# Design review: a minibinder for the peptidase inhibitor family I36 protein from Actinomadura

The target is a peptidase inhibitor family I36 protein from Actinomadura, possibly one domain of it.

Target sequence: MFCASGAIVTSPVLAATGWNRCPVGYYCVFDGHDGTGTMAYFKWGSPNLADQNMDNKVSSYWNRTTRYFGVYDGYNYTGWGLWGQKGEYRSNIPAHYYAHNRASSLRAVQV

Starting binder, 83 residues: VSKLSFNLDDKDDIGLNPMLVYPFYVQNGRFPKSAKELIEFLKKKKHEGYRKMGKIFEELYNSGKGKKLDKLVKSAIKELKDQ

Backbone model:
Amino acid sequence: MFCASGAIVTSPVLAATGWNRCPVGYYCVFDGHDGTGTMAYFKWGSPNLADQNMDNKVSSYWNRTTRYFGVYDGYNYTGWGLWGQKGEYRSNIPAHYYAHNRASSLRAVQV
Amino acid sequence: VSKLSFNLDDKDDIGLNPMLVYPFYVQNGRFPKSAKELIEFLKKKKHEGYRKMGKIFEELYNSGKGKKLDKLVKSAIKELKDQ
């Protein structure tokens, strides 16, 4: 299924743990460190991460797209869009960073 | 990992997340010409997160790191253009 309108493909998969659940070409978020816990993934983003049960829960991410993603602490891409990384980049969000467990929306950056 | 804020208490090198430059581009239809221009823009944003980053960059600029900040802004612009 292709999520062209920013609609969200949510994967409830807990059978395979870790990062490998993240499809190529998607931005993936996890409510655990090291790609653990519940995963949601996006082609273009989400205006409200509560729709994916990920609001204020994102603790790790993998950007498998070719673009930067803006990650925001307000809904509808408002607030502080502090964190983004492009291309095949995986990371945990350290607990002392502002972005830890504060993401409420995200979307691909376009120039 | 892209560093979304500078941790001034760490001894790590300072980086500039391109996402701090992108709002300038969206609002003005062009990229900032210098770190100073970006700093003044960030200091006027409604959201305090951007204003805090603008203040941090201003303090770094005034402490003698202006040339380094100019290079970081140019690098951030290139990354946005190349994606």

Every structure and every outcome below is computed by a structure prediction model, and none has been tested at the bench.

## 1. S2E, L16Q, M19F, V26D

S2E, L16Q, M19F, V26D binding outlook: likely positive, and the edits carry forward. The binder shifts on the target, so no single edit can take the credit. In helix 1, Leu16 touches nothing lasting, while Gln16 lies against the target's Tyr61, Tyr89 and Tyr97 and hydrogen-bonds to Ser91. Met19 gives up Val109, and Phe19 has no firm partner yet. Asp26, like Val26, has none either, and Glu2 in the N-terminal loop only grazes Ala95. A polar, flexible glutamine probably suits this tyrosine-rich surface better than leucine.

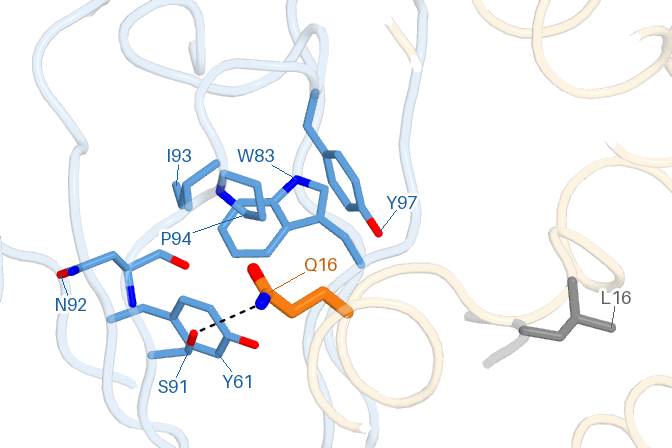
L16Q near target residues Tyr61, Ser91 and Tyr97, with the old side chain in gray, the new one in orange and the target in blue. In every panel, a dashed line is a polar contact in that particular model; the discussion ignores those that don't recur across predictions.

## 2. P18Y, P23Q

The P18Y, P23Q variant is predicted to bind much more strongly, and it becomes the working design. Both positions are in helix 1. Pro18 has only a light touch on the target's Tyr68, whereas Tyr18 covers Tyr68 and Trp83. Pro23 rests on Leu82; Gln23 instead contacts Tyr72 and hydrogen-bonds to it. Nearby, Asp12 now forms a salt bridge with Arg90, despite sitting close to the like-charged Glu88, and Gln16 hydrogen-bonds to the backbone of Gly81. The likely gain is side chains that offer aromatic and polar contacts proline cannot.

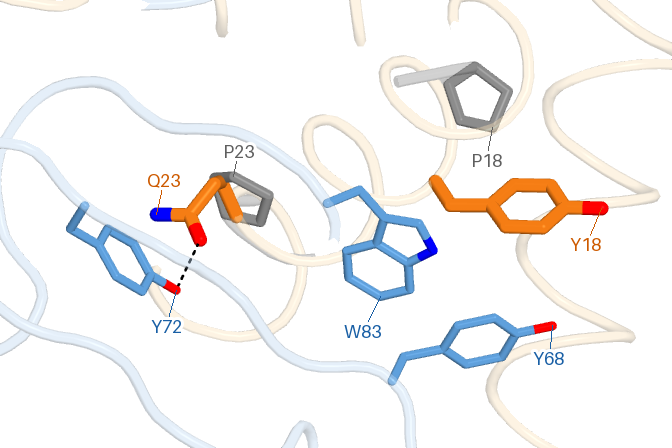
P18Y and P23Q beside target residues Tyr68, Tyr72 and Trp83.

## 3. D12N, F19S, Y22F, E79D

It would seem that D12N, F19S, Y22F, E79D leaves affinity for the target much lower, so the working design stands. Phe19 in helix 1 spans the target's Gly70, Tyr72, Gly81, Leu82 and Trp83; Ser19 keeps only Trp83. Asn12 still hydrogen-bonds to Arg90 but has no charge to pair with it. In helix 4, Asp79 loses Glu79's hydrogen bond to Tyr68. Phe22 holds Val109 and Val111 and adds Trp83, so its contacts look sound. Serine is probably too small for position 19, though the four edits are not separated.

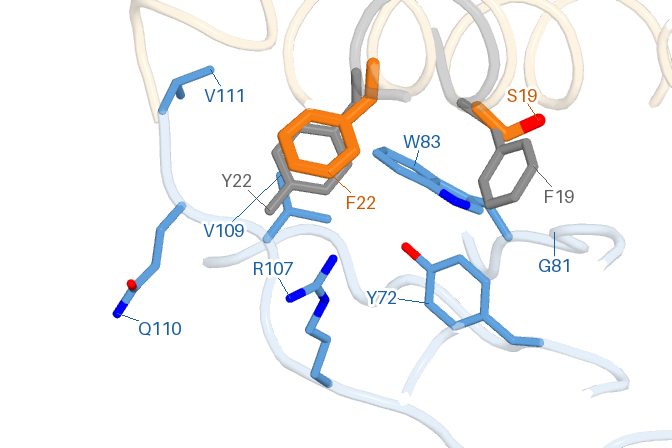
F19S and Y22F near target residues Tyr72, Trp83, Val109 and Val111.

## 4. E2S, G15I, Q16N, F19M

E2S, G15I, Q16N, F19M binding outlook: likely negative, and the edits are dropped. Asn16 loses Gln16's hydrogen bond to the Gly81 backbone and its contact with the target's Tyr97. Met19 keeps Gly70 and Trp83 and reaches Val109, but leaves Tyr72, Gly81 and Leu82. Ile15 gains a firmer hold on Gln85, while Ser2 gives up Glu2's faint contacts. The Asp12 to Arg90 salt bridge also goes. Asparagine's shorter side chain may be part of the problem.

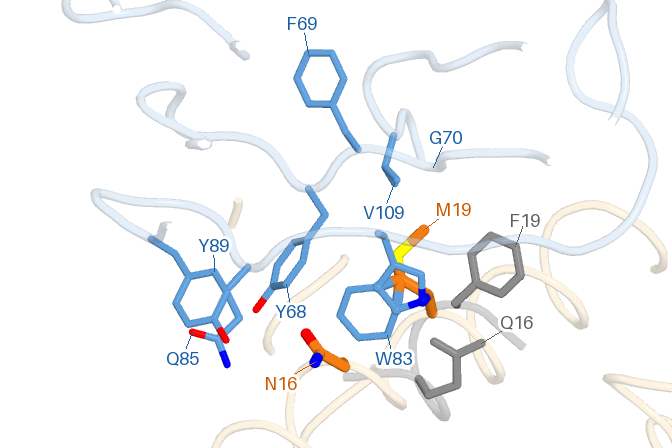
Q16N and F19M beside target residues Gly70, Trp83, Gln85 and Val109.

## 5. D12Q, G49F

The D12Q, G49F variant is predicted to bind less strongly, so the working design is unchanged. Asp12 pairs with the target's Arg90; Gln12 lies against Tyr97 instead, with no salt bridge. In helix 3, Phe49 gains a fuller contact with Trp80 than Gly49 has, yet Tyr50 beside it leaves Gly79. Losing the negative charge opposite Arg90 is a plausible cost, but the bulk added at position 49 could matter too.

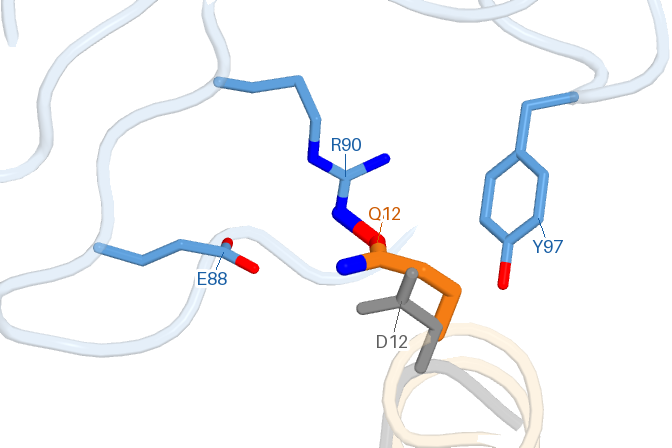
D12Q near target residues Glu88, Arg90 and Tyr97.

## 6. L4E, G15H, Q83T

It would seem that L4E, G15H, Q83T leaves affinity for the target higher, and all three edits carry forward. Leu4, in the N-terminal loop, gives up Trp80 and Tyr97, and Glu4 touches nothing lasting, though neighboring Lys3 picks up Tyr97. His15 settles on the target's Trp83 and Gln85, where Gly15 has little to offer. In the C-terminal loop, Gln83's hydrogen bonds to the backbone of Tyr68 and Val109 give way to Thr83's contact with Tyr68 and its hydrogen bond to the Val111 backbone. The added aromatic ring at position 15 may help.

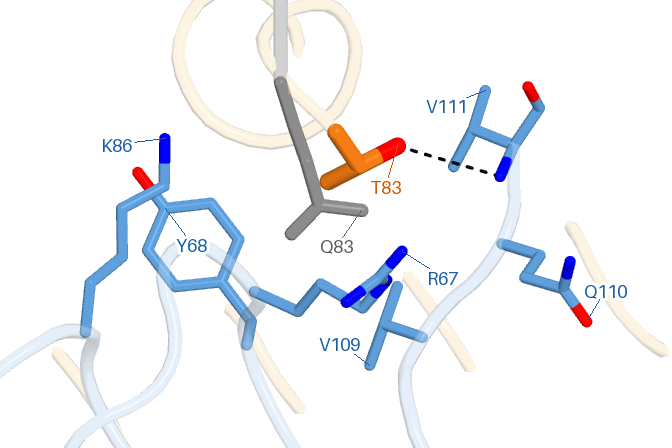
Q83T beside target residues Arg67, Tyr68, Val109 and Val111.

## 7. D12N, Y18K, F19L, L80A

D12N, Y18K, F19L, L80A binding outlook: likely strongly negative, and the working design remains. The model finds no dependable placement, so the new contacts cannot be read. At stake are Asp12's salt bridge with the target's Arg90, Tyr18's contact with Trp83, Phe19's broad footprint around Trp83, and Leu80's contacts with Trp83 and Val111. Three of the edits remove aromatic or greasy bulk facing Trp83, which probably weakens the fit.

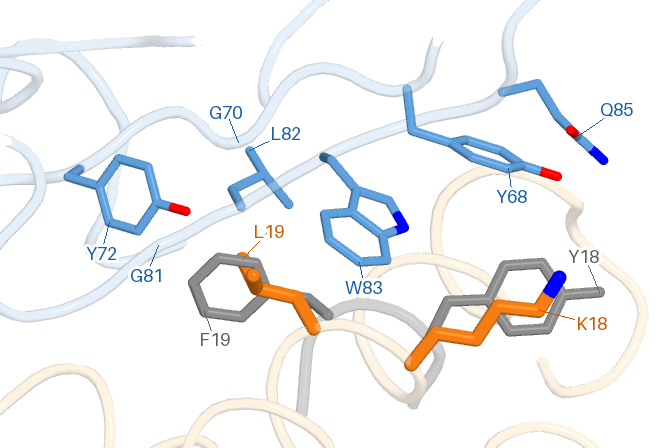
Y18K and F19L near target residues Tyr68, Tyr72, Leu82 and Trp83.

## 8. Q16N, Y18L, E48K, G49K

The Q16N, Y18L, E48K, G49K variant is predicted to bind much less strongly, and nothing is carried forward. Asn16 again loses the hydrogen bond to the target's Gly81 backbone. Leu18 touches both Tyr68 and Trp83, so contact is not what it lacks. Lys49 gains Trp80 and Tyr98, while position 48 has no lasting contact either way. The Asp12 to Arg90 salt bridge disappears as well. Asparagine's shorter reach may contribute, but the edits remain entangled.

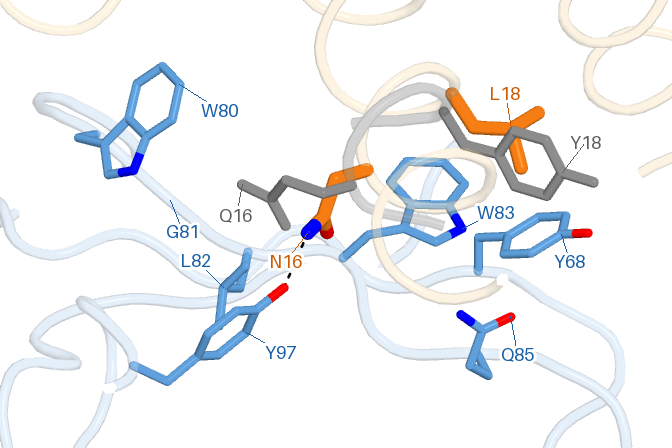
Q16N and Y18L beside target residues Tyr68, Gly81, Trp83 and Tyr97.

## 9. L20K, Y22N

It would seem that L20K, Y22N leaves affinity for the target much lower, so the working design is kept. No trustworthy pose emerges. In the working design, Leu20 covers the target's Trp80 and Tyr22 covers Val109 and Val111, both from helix 1. The edits put a charge and a small amide where greasy contact is made, a likely poor match for these surfaces.

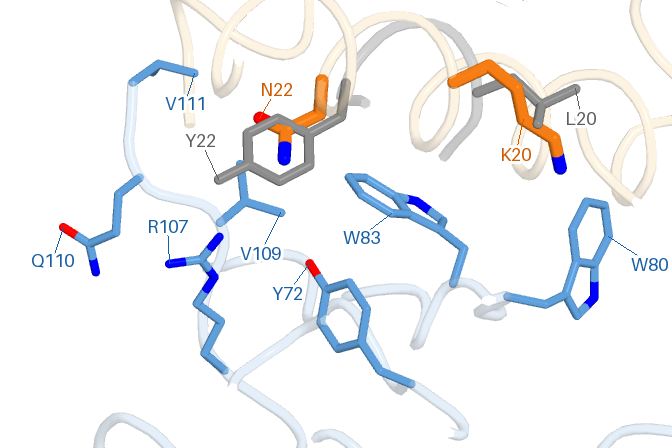
L20K and Y22N near target residues Trp80, Val109 and Val111.

## 10. E2L, Y22R, E79L, L80I

E2L, Y22R, E79L, L80I binding outlook: likely strongly negative, and the edits are set aside. Again the model commits to no pose. The edits replace Glu2, which lies on the target's His96; Tyr22, on Val109 and Val111; Glu79, hydrogen-bonded to Tyr68; and Leu80, on Trp83 and Val111. Arginine's charge probably sits badly against the two valines, though any of the four could be responsible.

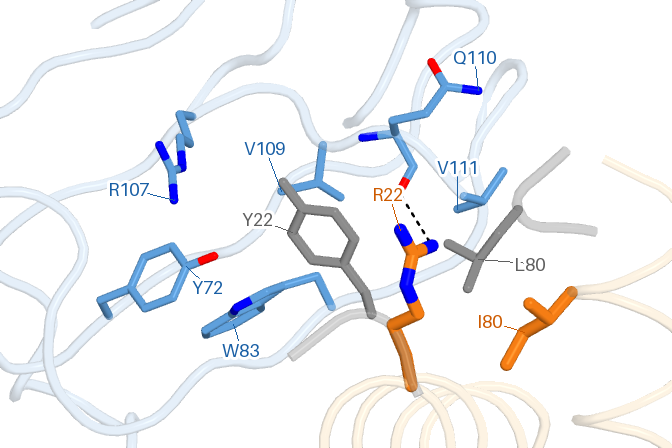
Y22R and L80I beside target residues Trp83, Val109 and Val111.

## 11. Y18H, D26E

The Y18H, D26E variant is predicted to bind less strongly, and the working design holds. The contacts do not explain this. His18 still covers the target's Trp83, and Glu26 keeps Asp26's salt bridge with Arg107. Other contacts even appear: His15 hydrogen-bonds to Gln85, Phe19 reaches Trp80 and Tyr22 reaches Trp83.

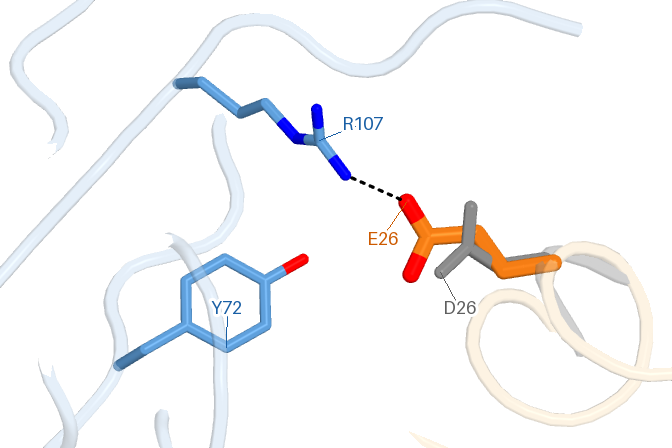
D26E near target residues Tyr72 and Arg107.

## 12. D12L, H15F, L80S

It would seem that D12L, H15F, L80S leaves affinity for the target much lower, so these edits go no further. No pose is reliable enough to interpret. Leu12 cannot pair with the target's Arg90 as Asp12 does, and Ser80 is a small polar stand-in for the leucine that meets Trp83 and Val111. Phe15 replaces a histidine resting on Trp83 and Gln85. The lost charge and lost greasy bulk are both plausible causes.

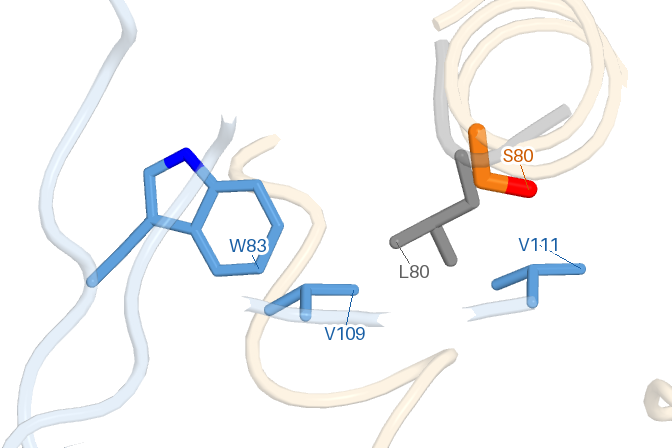
L80S beside target residues Trp83, Val109 and Val111.

## 13. E2S, Q16L, Y18L, G49D

E2S, Q16L, Y18L, G49D binding outlook: likely strongly negative, with the working design unchanged. Leu16 moves to the target's Trp80, giving up Tyr97 and the hydrogen bond to the Gly81 backbone. Leu18 covers Tyr68 and Trp83, Asp49 gains Trp80 and Tyr98, and Ser2 loses His96. Elsewhere, Gln23 leaves Tyr72 and His47 leaves Trp80. Leucine's inability to hydrogen-bond at position 16 probably counts against it.

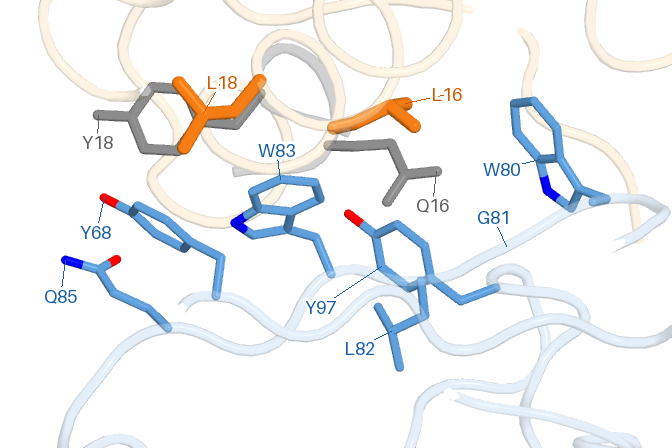
Q16L and Y18L near target residues Tyr68, Trp80, Gly81 and Trp83.

## 14. H15N, Q16K

The H15N, Q16K variant is predicted to bind much less strongly, and neither edit is kept. Asn15 contacts and hydrogen-bonds to the target's Gln85 but loses Trp83. Lys16 finds no lasting partner, so Gln16's contacts with Tyr97 and the Gly81 backbone vanish. Asp12's salt bridge with Arg90 and Lys3's contact with Tyr97 go too. A long, charged lysine seems a poor substitute for glutamine here.

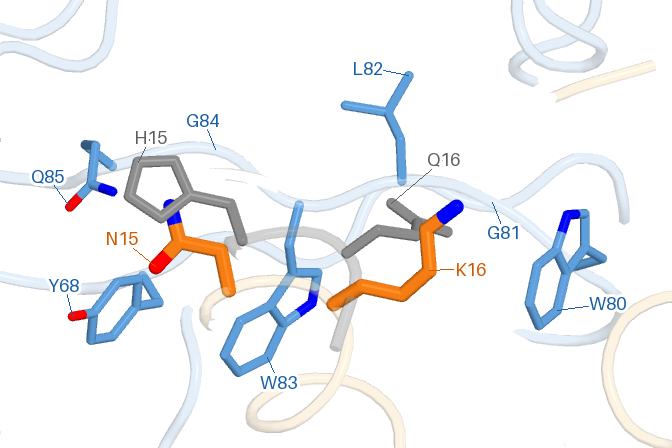
H15N and Q16K beside target residues Gly81, Trp83 and Gln85.

## 15. K3T, Y18L, Y25W, Y50A

It would seem that K3T, Y18L, Y25W, Y50A leaves affinity for the target much lower, and the working design stays. Thr3 loses Lys3's backbone pairing with the target's His96 and its contact with Tyr97. Ala50 keeps Trp80 but drops Gly79 and the hydrogen bond to its backbone. Leu18 still reaches Tyr68 and Trp83, and Trp25 still meets Val111. Alanine's small size at position 50 is one likely cost among several.

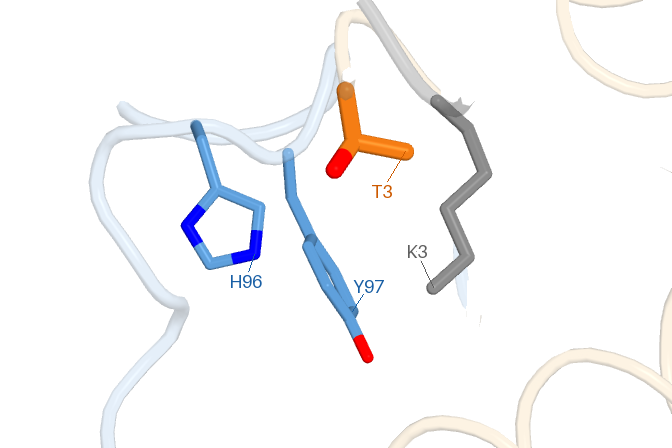
K3T near target residues His96 and Tyr97.

## 16. E2Y, L20F, Y22F, H47S

E2Y, L20F, Y22F, H47S binding outlook: likely positive, and the four edits join the working design. Tyr2 trades Glu2's contact with the target's His96 for Trp80 and Tyr98. Phe20 stays on Trp80, and Phe22 keeps Val109 and Val111 while adding Arg107. Ser47 has a lighter touch on Gly79 and Trp80 than His47. Gln16 now also hydrogen-bonds to the Trp83 backbone, and Tyr50 to that of Gly81. More aromatic surface around Trp80 is a reasonable explanation.

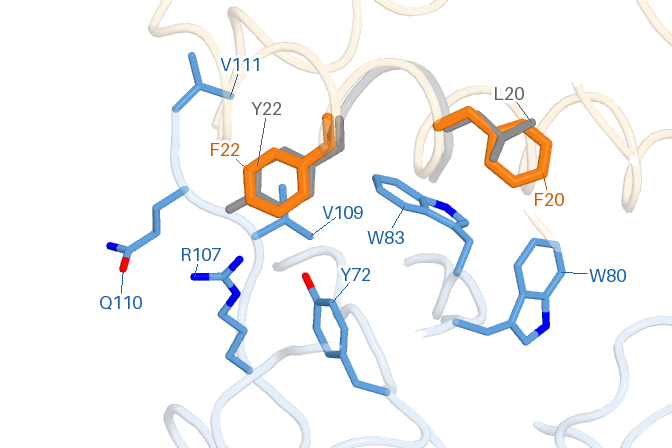
L20F and Y22F beside target residues Trp80, Arg107, Val109 and Val111.

## 17. Q16L, F19M, F22Y, T83Q

The Q16L, F19M, F22Y, T83Q variant is predicted to bind much less strongly, and its edits are discarded. Leu16 loses the hydrogen bonds to the target's Gly81 and Trp83 backbone and the contact with Tyr97. Met19 drops Gly70 and Tyr72. Tyr22 and Gln83 restore earlier residues and make good contacts, including hydrogen bonds to the target's backbone, so the losses at 16 and 19 look the likelier cause.

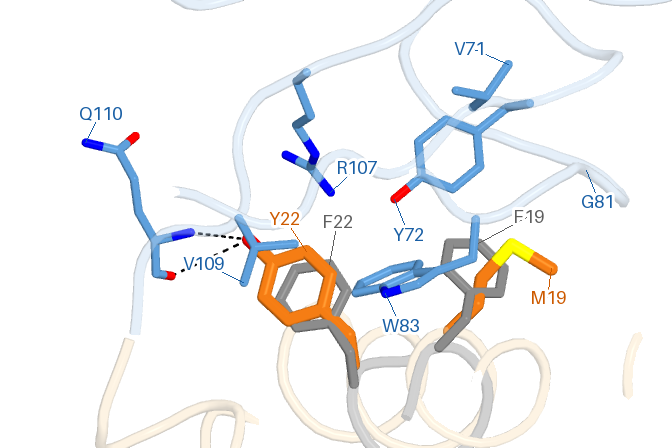
F19M and F22Y near target residues Tyr72, Gly81, Trp83 and Val109.

## 18. Y2I, Q16D, S47K

It would seem that Y2I, Q16D, S47K leaves affinity for the target much lower, so the working design stands. Ile2 loses Trp80 and only brushes the target's His96 and Tyr98. Asp16 makes faint contacts and none of Gln16's hydrogen bonds. Lys47 does gain a salt bridge with Asp73, but that does not rescue the prediction. Asp16 is shorter than glutamine and charged, a probable handicap.

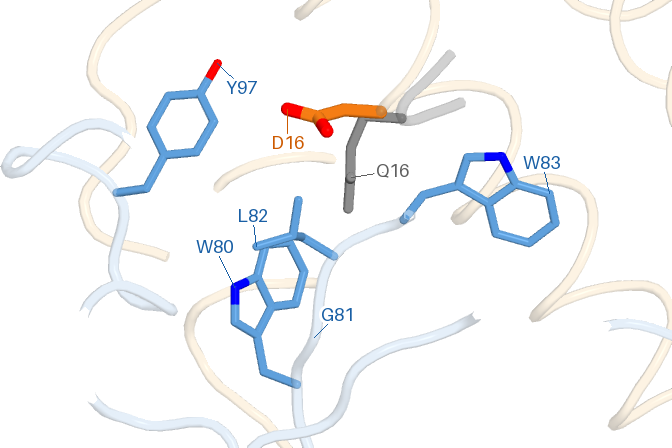
Q16D beside target residues Trp80, Gly81, Trp83 and Tyr97.

## The final design

The best design overall is the one from variant 16, predicted to bind far more strongly than the start, with a confidently modelled interface.

Final binder: VYKESFNLDDKDDIHQNYFFVFQFYDQNGRFPKSAKELIEFLKKKKSEGYRKMGKIFEELYNSGKGKKLDKLVKSAIKELKDT

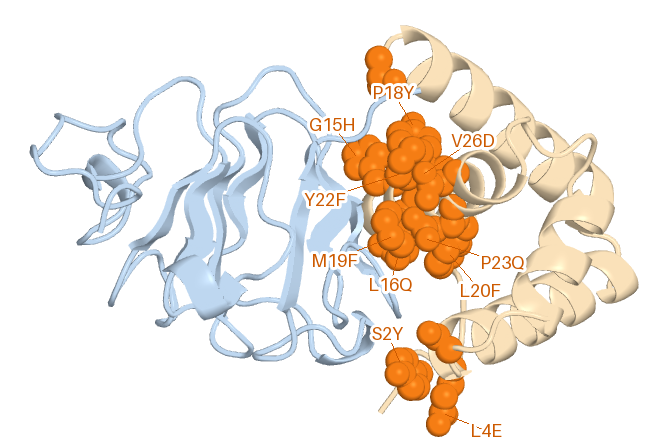
The whole final complex, with the target in pale blue, the binder in pale orange and side chains that differ from the start as orange spheres.

## What this target wants from a binder

The predictions favor a helix 1 that carries most of the interface. Position 16 wants glutamine, which is long, polar and uncharged: asparagine, leucine, lysine and aspartate all appear in weaker variants. Position 19 favors phenylalanine over serine, leucine or methionine, and position 18 favors tyrosine, even though leucine and histidine still reach Trp83. Position 12 favors aspartate, facing Arg90.

Position 22 wants an aromatic against Val109 and Val111. Tyrosine and phenylalanine both serve, while asparagine and arginine fare badly. Position 20 favors a greasy residue on Trp80, not lysine. Beyond helix 1, Leu80 is best left alone, Glu79 and Tyr50 look worth keeping, and tyrosine at position 2 looks useful.

Avoid shrinking or charging the side chains that face Trp80, Trp83 and the two valines, and do not count on an added contact to mean a better binder: position 49 gains contacts with phenylalanine, lysine and aspartate, each time in a variant predicted to be weaker. Nearly all these edits were tried in company, so each preference is a lead to test singly, not a settled rule.